# Point mutations in a nanobody directed at a viral glutaredoxin

The target was a viral glutaredoxin.

Target sequence: MKIEIYGIPEELFKCPGCIAAVDFCKSYSFDYEFIPVLIKDESPIGFRYDIERIDECKTRANKDTRPRQYPQIFVDDKWIGGYQTFKEKYEAGEL

Starting nanobody sequence: QVQLVESGGGLVQAGGSLRLSCAASGFTISDLPVGWYRQAPGKQRELVAAILSKDHTDYADFVKGRFTISRGNAKNTVYLQMNSLSVEDTAVYYCATRIIDFGIYSNRDYWGQGTQVTVSS

Predicted starting complex, target first:
Amino acid sequence: MKIEIYGIPEELFKCPGCIAAVDFCKSYSFDYEFIPVLIKDESPIGFRYDIERIDECKTRANKDTRPRQYPQIFVDDKWIGGYQTFKEKYEAGEL
Amino acid sequence: QVQLVESGGGLVQAGGSLRLSCAASGFTISDLPVGWYRQAPGKQRELVAAILSKDHTDYADFVKGRFTISRGNAKNTVYLQMNSLSVEDTAVYYCATRIIDFGIYSNRDYWGQGTQVTVSS
Repeated sequence: MKIEIYGIPEELFKCPGCIAAVDFCKSYSFDYEFIPVLIKDESPIGFRYDIERIDECKTRANKDTRPRQYPQIFVDDKWIGGYQTFKEKYEAGEL
Repeated sequence: QVQLVESGGGLVQAGGSLRLSCAASGFTISDLPVGWYRQAPGKQRELVAAILSKDHTDYADFVKGRFTISRGNAKNTVYLQMNSLSVEDTAVYYCATRIIDFGIYSNRDYWGQGTQVTVSS
């Protein structure tokens, strides 16, 4: 099972769903890739949007607009959605 | 209305201490990155200290352990404790934060008005 999490790094900005998704993967020892959509820039409190990764996420999810919420989770290249959907589908055996 | 207000500046003798406060109104600052900056006359504004998400801190080299940045529980405030002050610390001190909105992919920097710190010999 290949898990990819587009999300916000916890050291830059609080994203409870991102933290929960990573913790869920760790608790089950899943292999996952965290793909940051927010990157620290050259100033100490500065960051920038990784527009390329955001638009990649949009395209892979077959959406017309950029994500309004994070995380955005893919399992075996299929768009799943956020943490709650990912958790529910795993627990139902639908992944 | 989104606002940052610095306080706690003043005149202090070299070797003394001051505690600066950065109080936020119109938004919650507790999870936002906050930086303290200073600007002496004729100089460019420079970073003093920053506190990030998960309370990671970063200090300019010139701080040399003399200052501590921290968050105030329940007071929507960020502090800069300044110890062992010297004349070179004389400046206007500003706090700043960045607010982001993924709904529209925007961010805005907010700056306080500044508080004067004057260190006498």

All structures and outcomes described here came from computational prediction of the interface, and none was confirmed by experiment.

## Design 1: Y105Q

The starting nanobody served as the first template, the best design so far on which each mutation was made. Its CDR3 residue Y105 lay against target Y49, I54, R66 and P67, and hydrogen-bonded to target Y70 and the P67 backbone. The calculation disfavored Y105Q, which was discarded. No reliable complex was predicted, possibly because glutamine, although polar, could not cover the same surface as an aromatic ring.

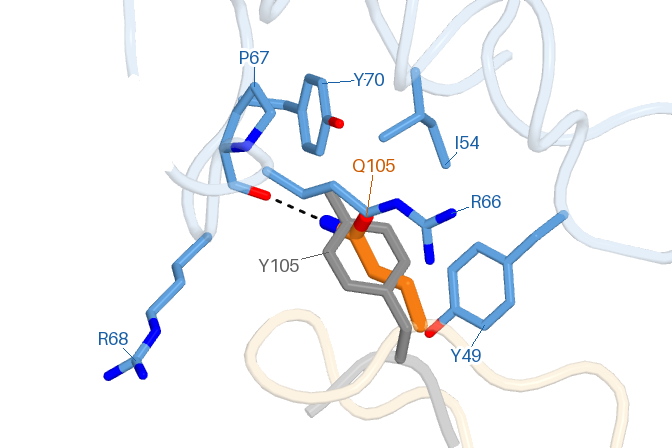
Y105Q, with the old side chain in gray, the new one in orange, and target residues including Y49, I54, P67 and Y70 in blue. Only one of the repeated predictions is pictured each time, with dashes for its possible hydrogen bonds; the text follows the consensus of the predictions, so the two can differ.

## Design 2: R98Y

In CDR3, R98 formed a salt bridge with target D41, rested against target F47 and hydrogen-bonded to that residue's backbone. R98Y was disfavored, and the template stood. The variant could not be placed with confidence. Tyrosine lacks the charge and multiple hydrogen-bond donors of arginine, which may have mattered here.

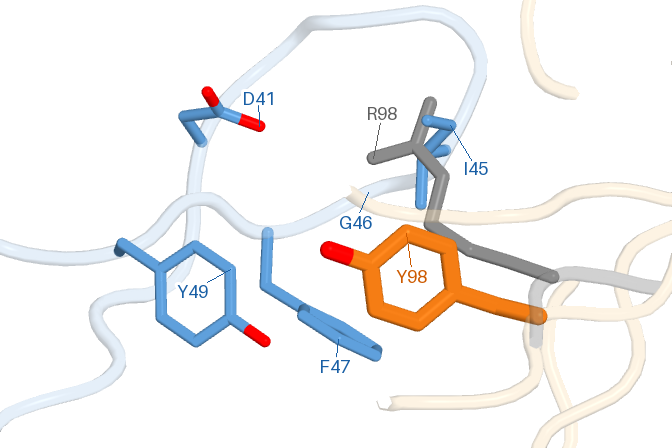
R98Y beside target D41, I45 and F47.

## Design 3: Y105W

Tryptophan replaced binder Y105, whose ring lay among target Y49, I54, R66 and P67. This design ranked below the template and was dropped. Its binding geometry was uncertain, but the larger indole ring may have fitted poorly, and it offered no hydroxyl to the target.

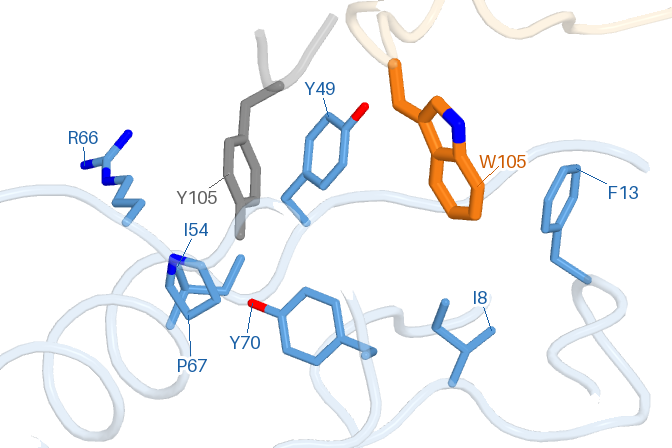
Y105W superimposed on the template's pose, near target Y49, I54, P67 and Y70.

## Design 4: N107G

The CDR3 residue N107 only grazed target Y49. The calculation was essentially indifferent to N107G, so asparagine stayed. Glycine made the same marginal contact, suggesting that the amide had contributed little. The salt bridge from binder R98 to target D41 disappeared without an evident net cost.

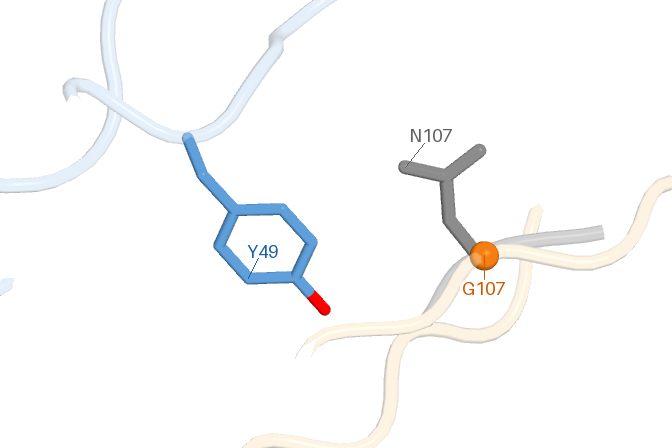
N107G next to target Y49.

## Design 5: Y105M

Y105M put a flexible, nonpolar chain in place of the binder tyrosine that hydrogen-bonded to target P67 and Y70. It was disfavored and was not kept. No dependable model of the complex emerged, although the result suggested that hydrophobicity alone was insufficient here.

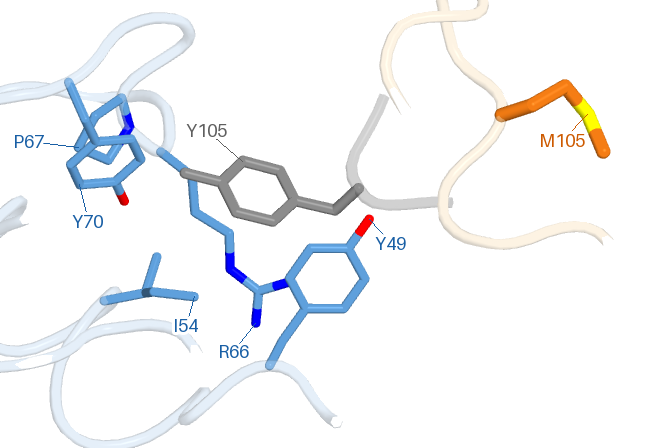
Y105M superimposed on the template's pose, among target Y49, I54, R66, P67 and Y70.

## Design 6: R98W

Tryptophan was substituted for binder R98, the partner of target D41 and F47. The calculation preferred the template, which was retained. The variant's contacts could not be assigned, but a rigid, neutral ring was probably unable to reproduce the polar interactions of arginine.

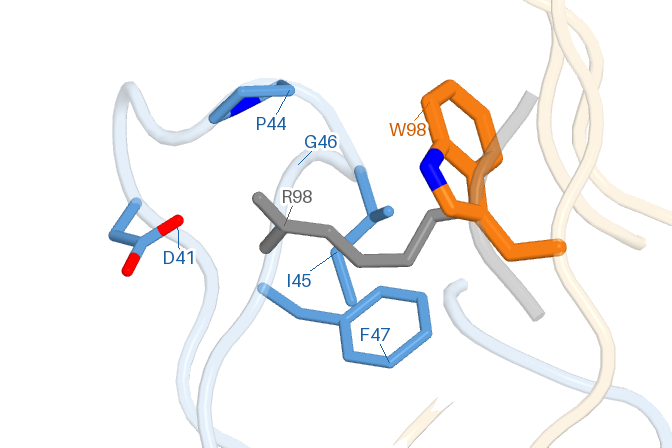
R98W with target D41, P44, I45 and F47.

## Design 7: Y105F

Y105F removed only the hydroxyl through which binder Y105 reached target Y70 and the P67 backbone. The mutation was disfavored and set aside. No convincing pose was obtained even though the ring remained, which implicated the hydroxyl's hydrogen bonds.

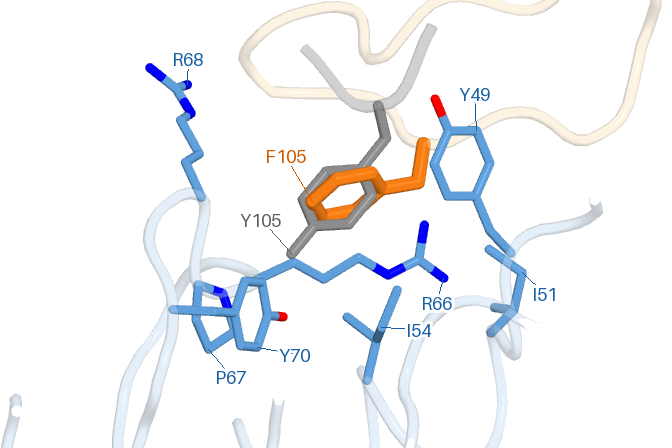
Y105F among target Y49, I54, P67 and Y70.

## Design 8: K54N

In CDR2, K54 lay against target E10 and formed a salt bridge with it. K54N was favored by the calculation and became the template. Asparagine gave up the salt bridge but touched both target E10 and E11. Binder L52 also gained contact with E11, while binder S53 lost its hydrogen bond to the E10 backbone. A short, neutral side chain may have let the loop settle more closely against these glutamates.

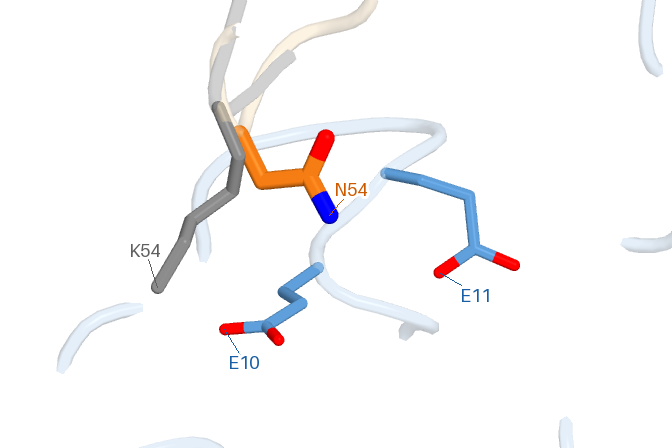
K54N beside target E10 and E11.

## Design 9: D101G

The CDR3 residue D101 hydrogen-bonded to target Y49 through its own backbone. D101G was strongly disfavored and was rejected. The nanobody had no well-defined placement. Glycine can make the same backbone bond, so the penalty may have reflected greater flexibility in the loop carrying binder I100, F102 and Y105.

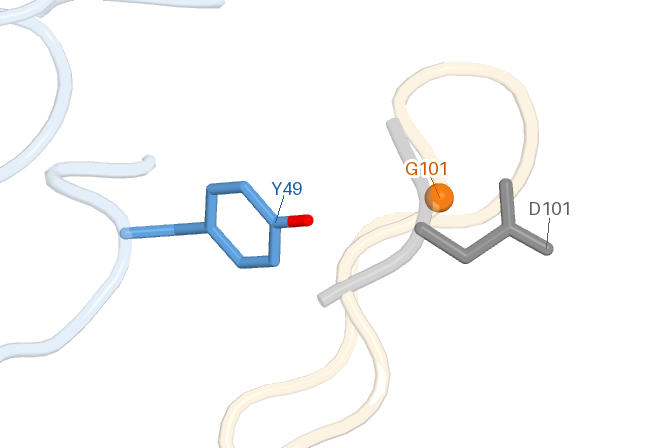
D101G near target Y49.

## Design 10: N107S

Serine replaced binder N107, which in this template brushed target F47 and Y49. The calculation favored the mutation, and the template became K54N+N107S. S107 had only a glancing contact with target Y49, so the contacts did not explain the gain. Smaller size alone seemed an unlikely cause, since glycine had been neutral in the earlier template.

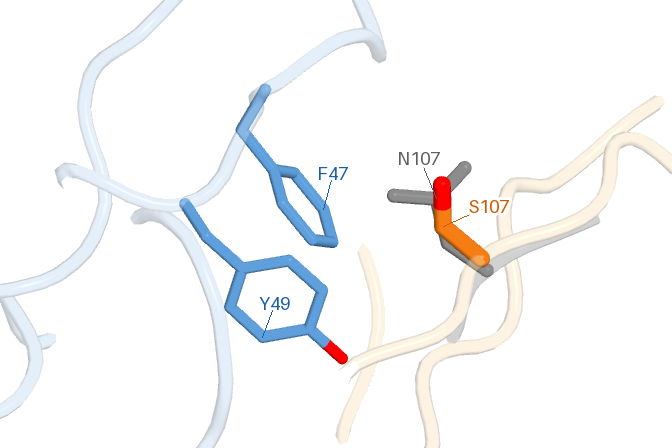
N107S with target F47 and Y49.

## Design 11: R98T

R98T shortened the binder side chain that paired with target D41 and hydrogen-bonded to the target F47 backbone. It was disfavored, and arginine remained. Threonine still touched F47 but made neither polar interaction, probably for lack of reach and charge. Binder P33 gained contact with target F13, whereas backbone hydrogen bonds from binder D31 and N54 to target K14 and E10, respectively, were lost.

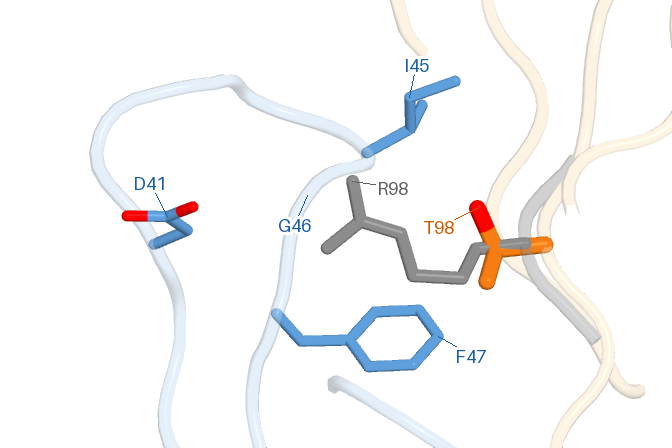
R98T near target D41, I45 and F47.

## Design 12: N54R

Binder N54 touched target E10 and E11 and, in this template, shared a backbone hydrogen bond with E10. The calculation disfavored N54R, leaving the template unchanged. Arginine formed a salt bridge with E10 but lost the backbone bond and the E11 contact, amid mixed changes elsewhere. Both lysine and arginine had now ranked below asparagine, suggesting that compact fit mattered more here than charge pairing.

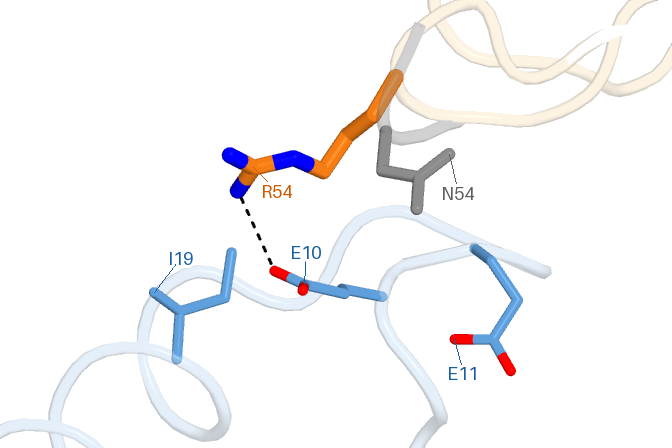
N54R with target E10, E11 and I19.

## Design 13: T97Y

At the base of CDR3, T97 made minimal contact with target I45. T97Y was disfavored and went no further. Tyrosine engaged I45 just as little. Binder I100 gained contact with target L38, but binder N54 lost its backbone bond to target E10. The added bulk may have disturbed the seating of the loops.

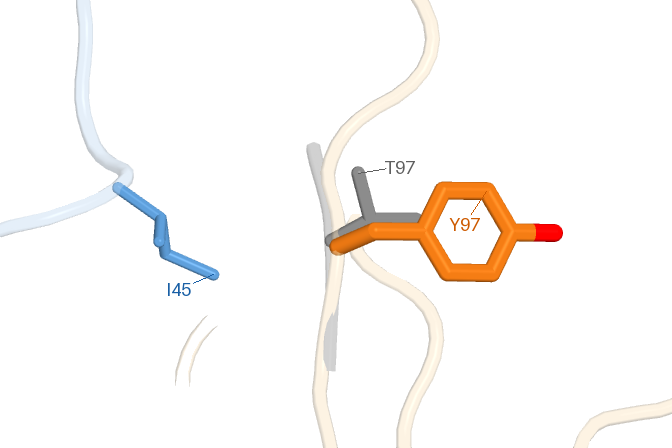
T97Y next to target I45.

## Design 14: S53R

The CDR2 residue S53 touched target E11 and F13 and hydrogen-bonded to the target backbone at E11 and L12. S53R was favored, giving the template S53R+K54N+N107S. Arginine kept the E11 bond, exchanged the L12 bond for one to the target E10 backbone, formed a salt bridge with E10 and lay along target E11 through K14. This broader coverage probably accounted for the gain, although other contacts also shifted. Binder Y37 engaged target P44 and binder R98 reached target I45, while binder D31 and P33 parted from target K14 and I45, respectively.

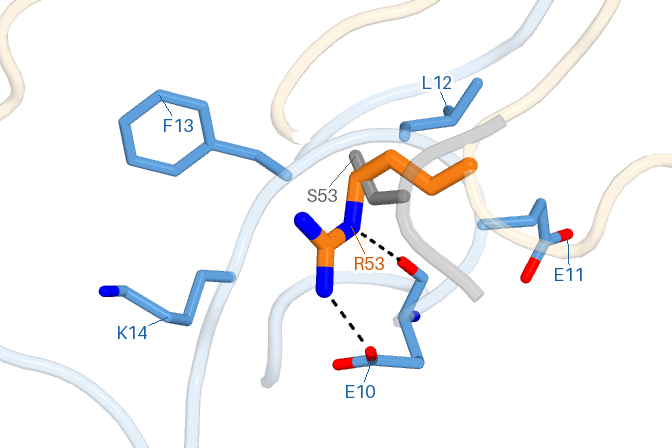
S53R alongside target E10, E11, L12, F13 and K14.

## Design 15: Y105F

Y105F was made on the updated template, where binder Y105 still hydrogen-bonded to target P67 and Y70. The calculation strongly disfavored it, and tyrosine was kept. Phenylalanine lay against target Y49, I54, R66 and R68 but made neither hydrogen bond. Binder I100, F102 and W111 also lost contact with target Y49, F13 and I45, respectively. The hydroxyl thus appeared to help position the surrounding loop.

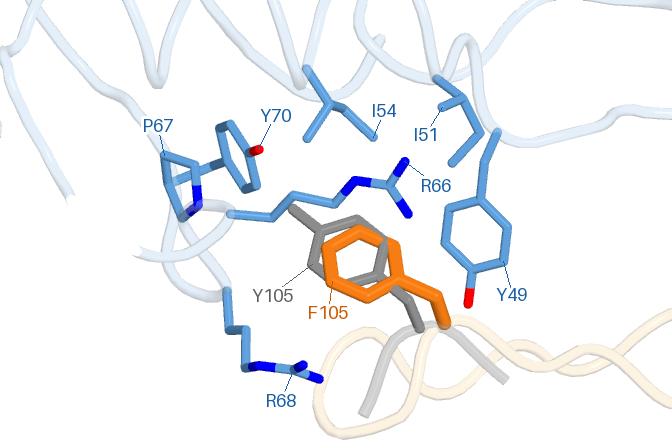
Y105F with target Y49, I54, R66, P67, R68 and Y70.

## Design 16: R98L

Binder R98 now rested on target I45 and F47 and hydrogen-bonded to the F47 backbone, without the salt bridge to target D41. R98L fell far below the template and was discarded. Leucine touched target F13 and I45 but not F47, and binder I100 and F102 lost contact with F47 and F13, respectively. Because the salt bridge was already absent, the grip on F47 and its backbone was the likelier reason arginine was preferred.

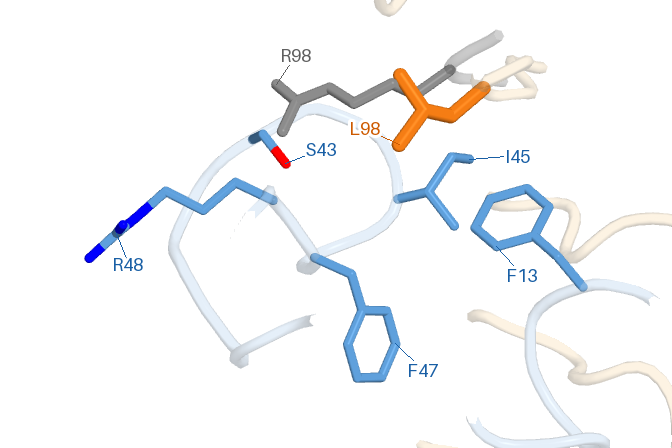
R98L among target F13, I45 and F47.

## Design 17: T97W

Tryptophan replaced binder T97, which sat at the fringe of target I45. The design was heavily disfavored and was not adopted. Contact with I45 remained marginal, and binder F102 separated from target F13. As with tyrosine, a large ring may have crowded the base of CDR3, although the contacts gave little account of so large a penalty.

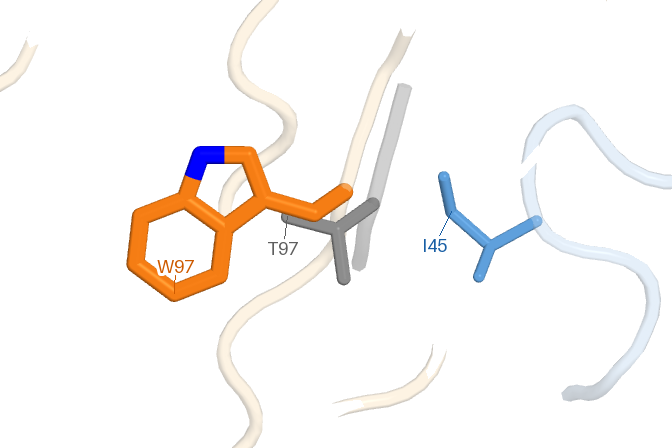
T97W beside target I45.

## Design 18: P33E

In CDR1, P33 sat against target L12 and F47. The calculation strongly disfavored P33E, so proline stayed. No trustworthy pose was found. A charge next to these nonpolar side chains was probably costly, and the loop may also have depended on the rigidity of proline.

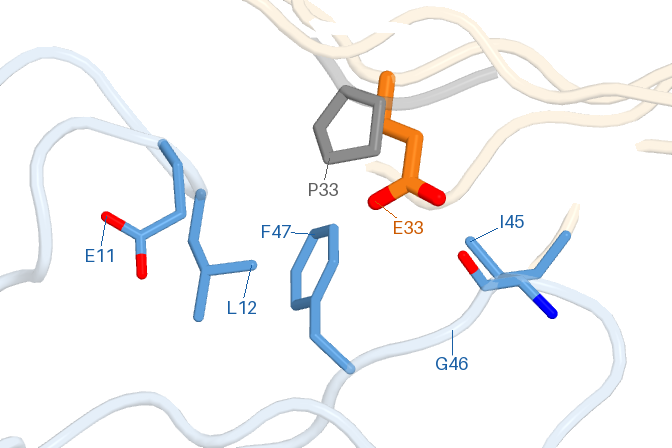
P33E near target E11, L12, I45 and F47.

## Design 19: D109Y

Toward the end of CDR3, D109 contacted target I45. D109Y was disfavored by a wide margin, and the template was retained. Tyrosine still touched I45, but binder P33 shifted from target L12 to I45, binder F102 lost target L38, and binder W111 lost I45. The ring may have displaced neighboring residues from their packing positions.

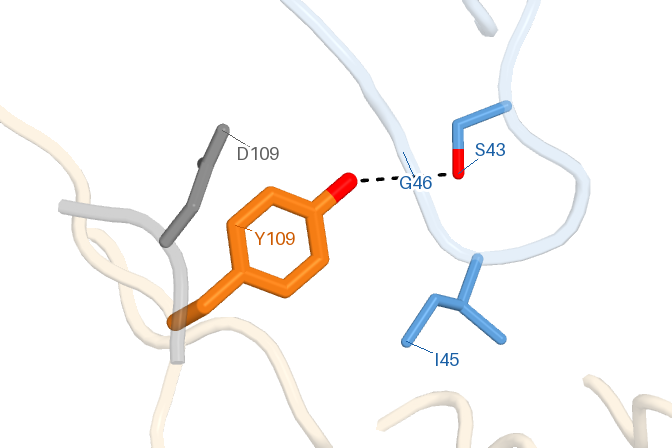
D109Y with target S43, I45 and G46.

## Final design: S53R+K54N+N107S

The best design overall was S53R+K54N+N107S. The calculation strongly favored it over the starting nanobody, and its interface was predicted with moderate confidence.

Final sequence: QVQLVESGGGLVQAGGSLRLSCAASGFTISDLPVGWYRQAPGKQRELVAAILRNDHTDYADFVKGRFTISRGNAKNTVYLQMNSLSVEDTAVYYCATRIIDFGIYSSRDYWGQGTQVTVSS

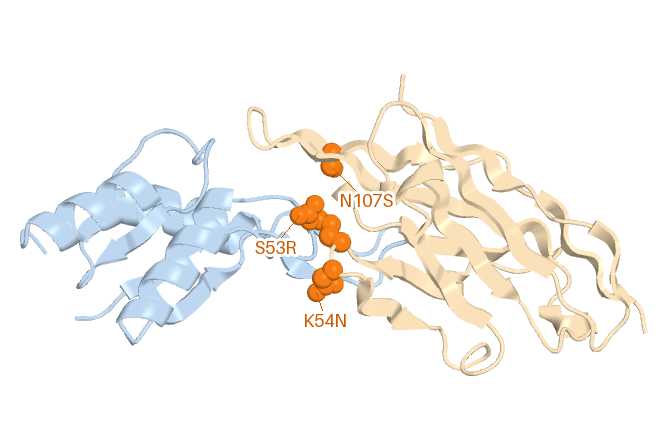
The whole final complex, with the target in pale blue, the nanobody in pale orange and the side chains of S53R+K54N+N107S as orange spheres.

## What the predictions favored against this target

CDR3 carried much of the modelled interface. The predictions favored tyrosine at binder position 105, with a ring for target Y49 and I54 and a hydroxyl for target P67 and Y70. At binder position 98 they favored arginine, which reached the target F47 backbone. Binder I100 and F102 covered a nonpolar patch including target F13, L38 and Y49, and framework residues Y37 and W111 met target P44 and I45, although these binder positions were not varied.

In CDR2, the predictions favored a long, positive side chain at position 53, running along target E10 through K14, and a compact, neutral amide at 54. A salt bridge to E10 was therefore not sufficient in itself to improve a design. Serine was favored at binder position 107 for reasons the contacts did not reveal.

The predictions argued against replacing binder Y105 or R98, even with a change as small as removing the tyrosine hydroxyl. They also favored a binder without large aromatic residues at 97, tyrosine at 109, glycine at 101 or glutamate at 33, where proline faced nonpolar target residues.